Mutations in a minibinder directed at a DUF5622 domain-containing protein

The site on this Desulfurococcaceae protein mixes exposed nonpolar side chains with charged groups and backbone hydrogen-bonding partners. A binder has to cover the first without leaving the others poorly matched.

Target sequence: MGLKHGKYVYVDRLDGSYVKVRVLNIRFHKKTEEKIDVTNPTRYIVTGTVVSKPPARAIVISIEALPEEVRNLVRSV

Starting sequence of the 68-residue helical binder: SEEDEIQELLELAYVQFDRLVRSKDPEIRRIIRDTLYFLIQVLMENTKNEEILEELEEILAKVKEEEQ

Modelled complex:
């Protein structure tokens, strides 16, 4: 699991807008293996990019699928 | 490439810092700060580029000042 396993998703805010978020799925060549904890807010880098229509073929997820703290971050953009 | 990924994540660190400075809500600030510490730590452990390491040290110092 290297740096290339991180990816961007667009979070549907359910109000006609979408926020670009980078999901960190990073394991930087450490000996100790850790599962990706999707409930951990630090794994989500909420960008300042807000669009009304995600790019074609973008991964779109509902804001409801995010941990509560990340939902607050996404709403604050 | 791995170098391109590191540069992209560094850009995200700058974005997160800007958001930290602009945020007034203590809960939002805490979440951004924790994320930024994690991102900076990960980047420092995974690059040998001295220029990037210097930028990361500068961001880290600024984040610590924001806590005061």
């Amino acid at each position: 699991m290297g740096l290339k396993h991180g990816k961007y998703v667009y979070v549907d805010r359910l109000d006609g807008s979408y926020v670009k978020v980078r999901v960190l799925n990073i394991r930087f060549h450490k000996k100790t293996e850790e599962k990706i904890d999707v409930t951990n807010p630090t794994r989500y880098i909420v960008t300042g990019t807000v669009v009304s229509k995600p790019p074609a073929r973008a991964i779109v997820i509902s804001i409801e699928a995010l941990p509560e703290e990340v939902r607050n971050l996404v709403r604050s953009v | 490439s791995e170098e391109d990924e590191i540069q992209e994540l560094l850009e995200l660190a700058y974005v997160q810092f800007d958001r930290l400075v602009r945020s007034k809500d203590p809960e939002i600030r805490r979440i951004i700060r924790d994320t930024l510490y994690f991102l900076i730590q990960v980047l420092m452990e995974n690059t040998k580029n001295e220029e990037i390491l210097e930028e990361l040290e500068e961001i880290l110092a600024k984040v610590k000042e924001e806590e005061q």

All structures and binding outcomes here were computed predictions, and none came from an assay. Each candidate carried mutations in the binder and was compared with the working design, the best sequence up to that point.

Candidate 1. When introduced together, I31T and E45K were predicted to impair binding severely. Binder I31 had rested against target E69 and L73, whereas binder E45 had no stable contact. The candidate could not be placed reliably on the target, and the loss could not be assigned to either mutation alone.

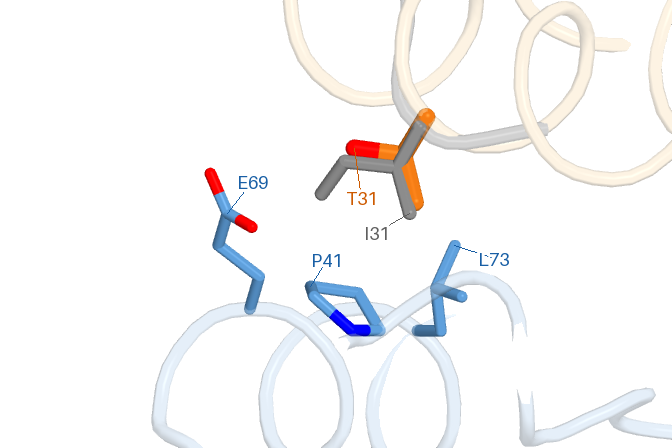
I31T overlaid on the earlier design's pose near target P41, E69 and L73, with the old side chain gray, the new one orange and target residues blue. Only one of the repeated predictions is pictured each time, with dashes for its possible hydrogen bonds; only those that persist from model to model count as bonds in the text.

Candidate 2. The E5V variant was predicted to bind far less strongly than the working design. Binder E5, in the first helix, had lain against target L3 and formed a salt bridge with target R22. No reliable binding mode emerged with valine, plausibly because its short, uncharged side chain cannot pair with arginine.

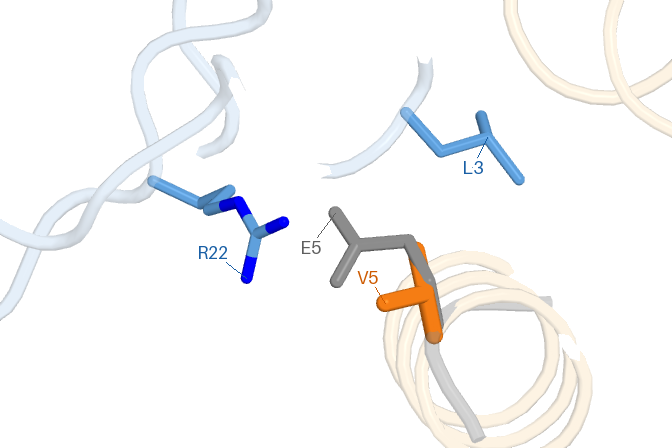
E5V overlaid on the earlier design's pose, with target L3 and R22.

Candidate 3. What E5R produced was much weaker predicted binding, again without a well-defined complex. Arginine offered a long side chain but would have brought positive charge toward target R22. Together with E5V, this suggested that the negative charge mattered here.

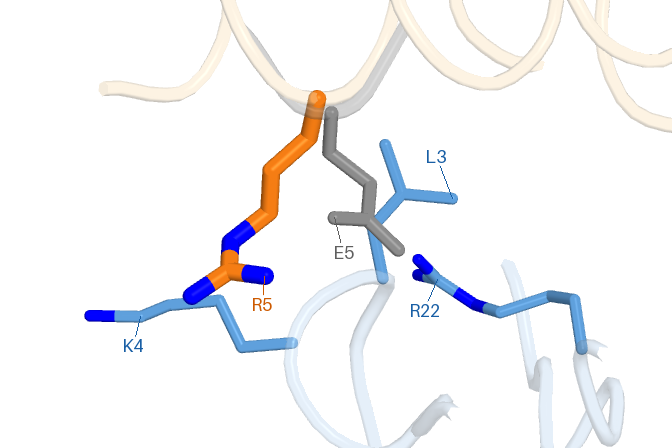
E5R overlaid on the earlier design's pose, with target L3, K4 and R22.

Candidate 4. Introducing F38K had little effect on predicted binding. Binder F38, in the second helix, had covered target L24, T42 and R43, of which lysine retained only T42. An unfavorable approach between binder E27 and target E69 also disappeared, possibly offsetting the lost packing. The mutation was not kept.

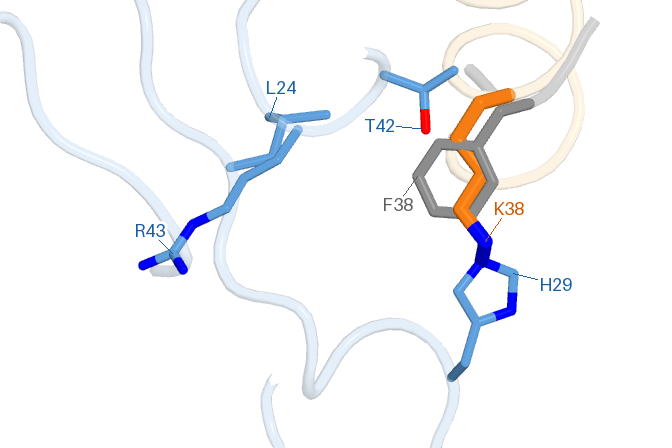
F38K with target L24, H29, T42 and R43.

Candidate 5. The R19H variant was modelled as binding about as strongly as the working design, which stayed in place. Binder R19 had hydrogen-bonded to target S76 and the backbone of target V46 and L73, while the shorter histidine only grazed target S76 and V77. Those bonds thus appeared dispensable.

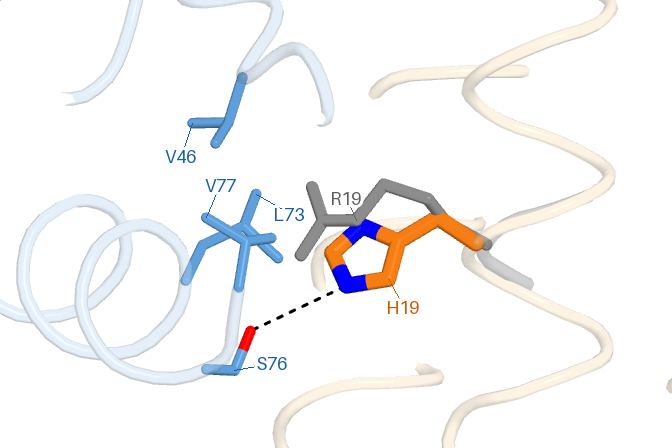
R19H with target V46, L73, S76 and V77.

Candidate 6. L12N with I32K produced much weaker predicted binding. Binder L12 had lain against target R22 and I45, and binder I32 against target L73. No dependable binding mode remained. Burying an amide or a charge against nonpolar surface is generally costly, although the two effects were not separated.

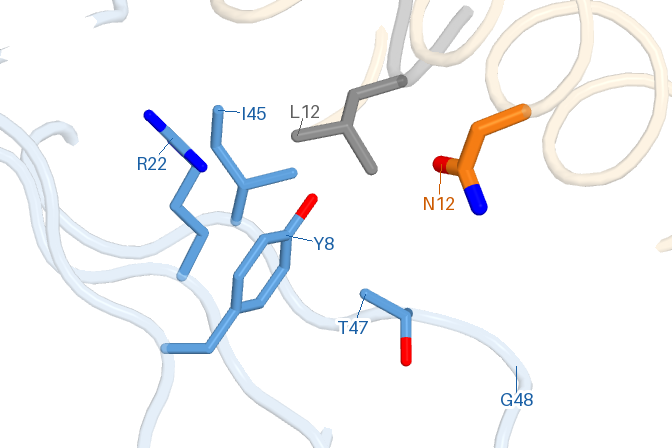
L12N with target Y8, R22, I45, T47 and G48.

Candidate 7. When introduced into the binder, N46D left predicted binding essentially unchanged and was not retained. Asparagine had touched target F28; aspartate instead met target L3 and hydrogen-bonded to its backbone. Binder E5 lost its own contact with that leucine, so gains and losses may have cancelled.

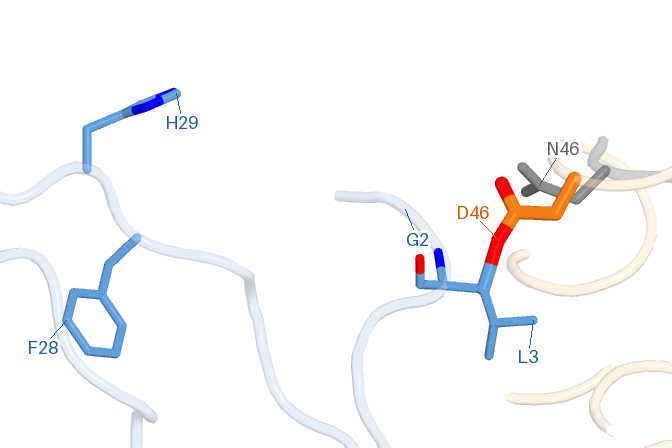
N46D with target G2, L3, F28 and H29.

Candidate 8. For the Y14K variant, predicted binding was comparable to that of the working design, which was kept. Neither side chain contacted the target consistently. The salt bridge between binder E5 and target R22 was absent from this model, suggesting that this pairing alone did not account for the importance of E5.

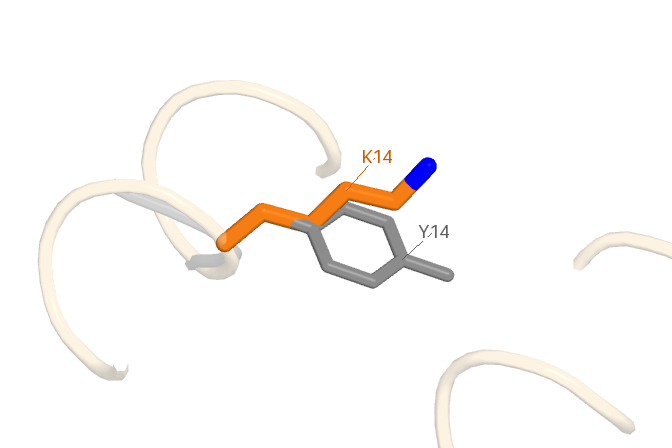
Y14K, with no target residue close enough to be drawn.

Candidate 9. I28N with T35I produced tighter predicted binding, and both entered the working design. Binder position 28 kept its contact with target L73 but lost target N72, while isoleucine at 35 met target T42 as threonine had. Binder R19 lost its bond to the target V46 backbone, and binder R30 its salt bridge with target E69. These contacts did not explain the gain, and neither mutation was tested alone.

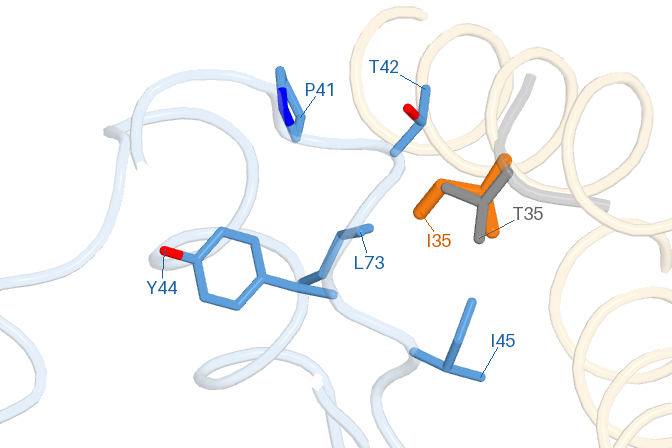
T35I with target P41, T42, Y44, I45 and L73.

Candidate 10. Introducing V42I had no clear effect on predicted binding, so valine was retained. Binder V42 had sat against target F28, whereas isoleucine merely brushed target L24. The extra carbon apparently found no useful space to fill.

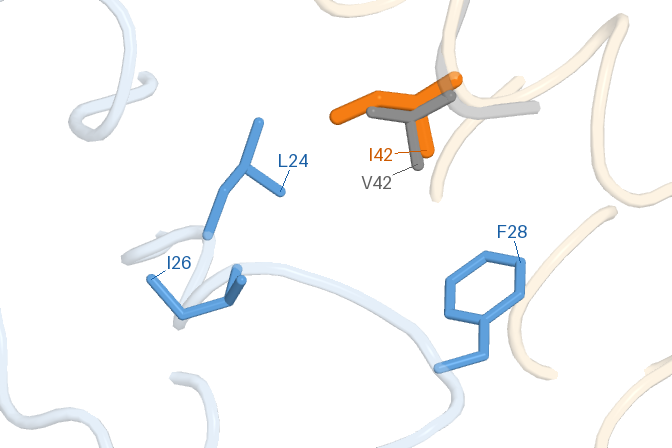
V42I with target L24, I26 and F28.

Candidate 11. The I31T variant was predicted to bind more strongly than the working design and replaced it. Threonine preserved the contacts with target E69 and L73, although binder I35 lost target T42. A smaller, partly polar residue may have suited this boundary between charged and nonpolar surface. The contrast with candidate 1 could have reflected E45K there or the intervening changes at binder positions 28 and 35.

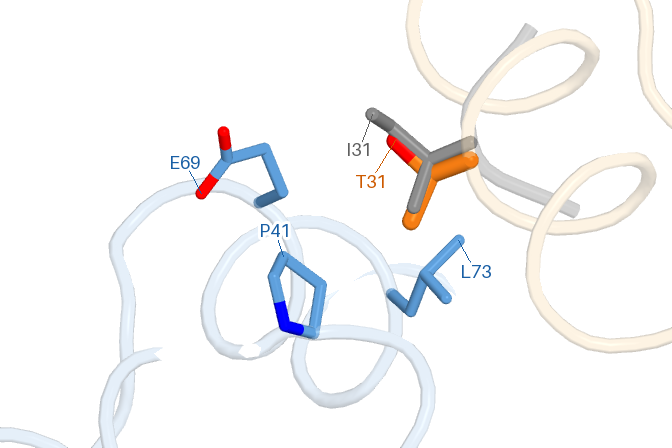
I31T with target P41, E69 and L73.

Candidate 12. What I32L produced was tighter predicted binding, and it was carried forward. Both isomers lay against target L73, and binder E5 gained a hydrogen bond to the target G6 backbone. Leucine's different branching and greater helix propensity may have seated the binder better while keeping this contact nonpolar.

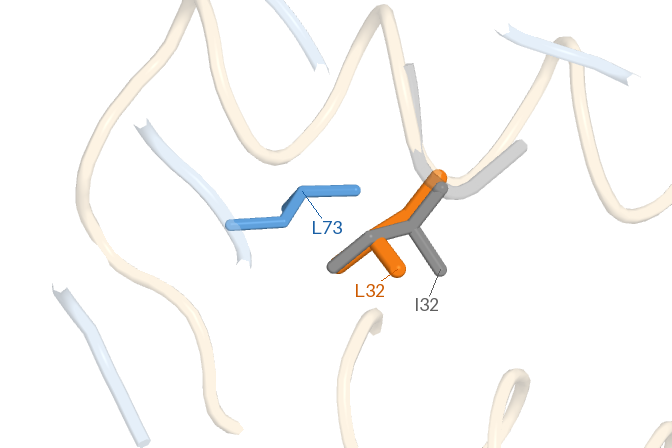
I32L with target L73.

Candidate 13. When introduced into the second helix, D34M improved predicted binding and joined the working design. Aspartate had only skimmed target T42, while methionine packed against both target P41 and T42. Its longer, flexible, nonpolar side chain probably covered surface that a short carboxylate suited poorly.

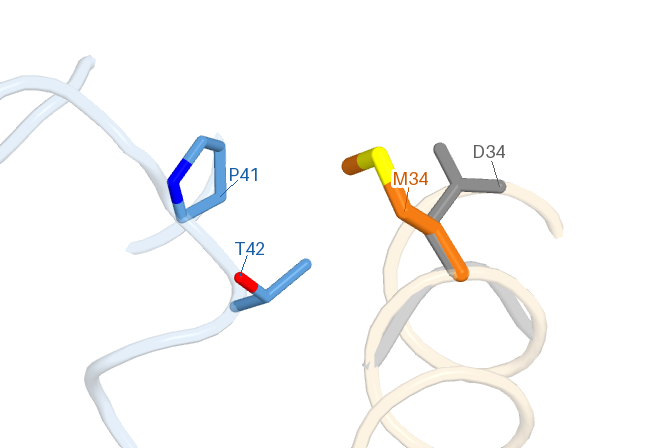
D34M with target P41 and T42.

Candidate 14. The E2I variant was predicted to bind far less strongly than the working design, with no reliable placement on the target. Binder E2 had only grazed target L3 and H5, too little to explain the loss. Glutamate may have stabilized the start of the helix or complemented the target's basic N-terminal region.

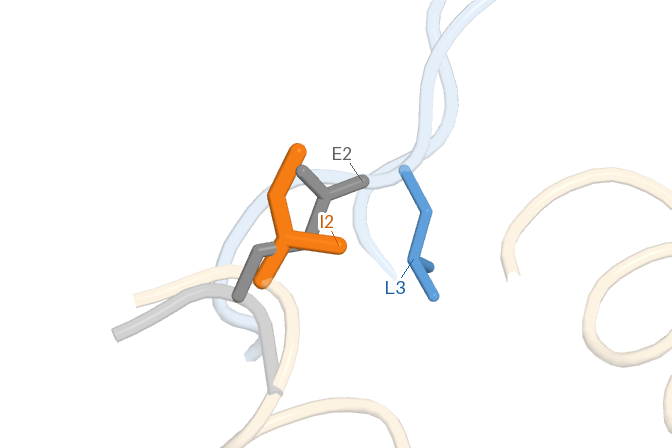
E2I overlaid on the earlier design's pose, with target L3.

Candidate 15. E51K left predicted binding essentially unaltered and was not adopted. This position in the binder's third helix had no persistent target contact with either residue, consistent with its tolerance of charge reversal.

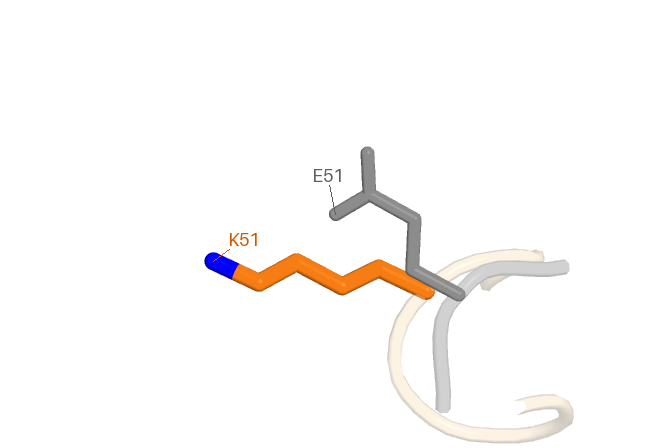
E51K, with no target residue close enough to be drawn.

Candidate 16. When introduced together, E2I and Q16N were predicted to impair binding severely. Binder I2 just reached target G2, and binder S1 and E5 lost their interactions with target H5. Binder Q16 had packed against target I45 and hydrogen-bonded to the target V46 backbone, but the shorter asparagine only brushed these residues. Because E2I alone had caused a large loss, the effect of Q16N remained unresolved.

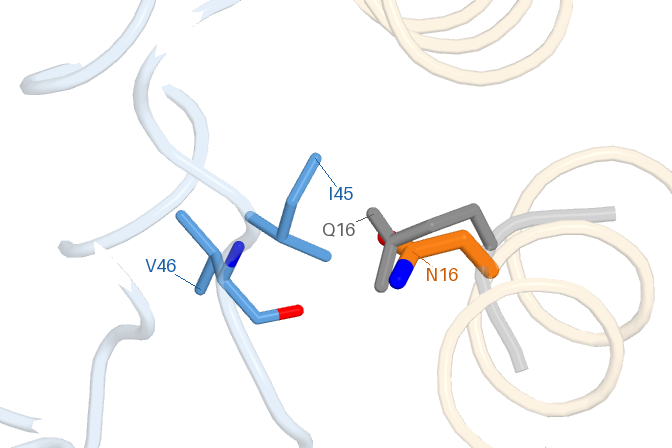
Q16N with target I45 and V46.

The best design overall was candidate 13, which carried I28N, I31T, I32L, D34M and T35I. It had a confidently modelled interface and was predicted to bind far better than the starting design.

Final sequence: SEEDEIQELLELAYVQFDRLVRSKDPENRRTLRMILYFLIQVLMENTKNEEILEELEEILAKVKEEEQ

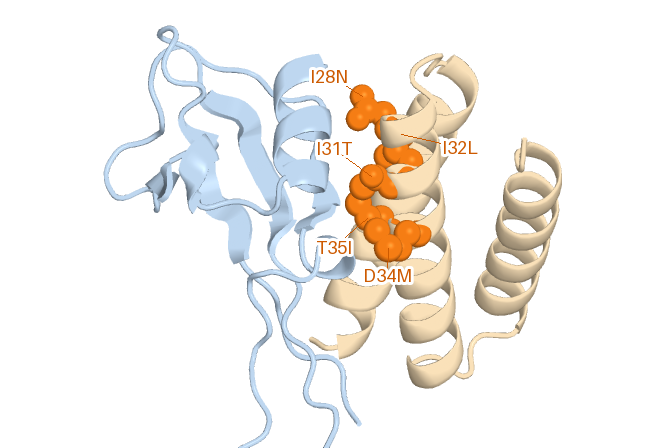
The whole final complex, with the target pale blue, the binder pale orange and side chains that differ from the start as orange spheres.

On the binder's first helix, the predictions favored glutamate at positions 2 and 5. In the final model, binder E5 engaged target L3, H5, G6 and R22. Nearby, binder E8 met target Y8, binder L9 and L12 covered target L3, L24, R22 and I45, and binder Q16 reached the target V46 backbone, although these positions were not tested singly.

On the second helix, the predictions favored leucine at 32 against target L73, a small, partly polar threonine at 31 beside target E69, and a long nonpolar methionine at 34 over target P41 and T42. Binder N28 and I35 were supported only as a pair. Binder R19, F38, V42 and N46 contacted the target but each tolerated the substitution tried. The changes to avoid, according to the predictions, were valine or arginine at binder position 5, isoleucine at 2, and the combination of asparagine at 12 with lysine at 32.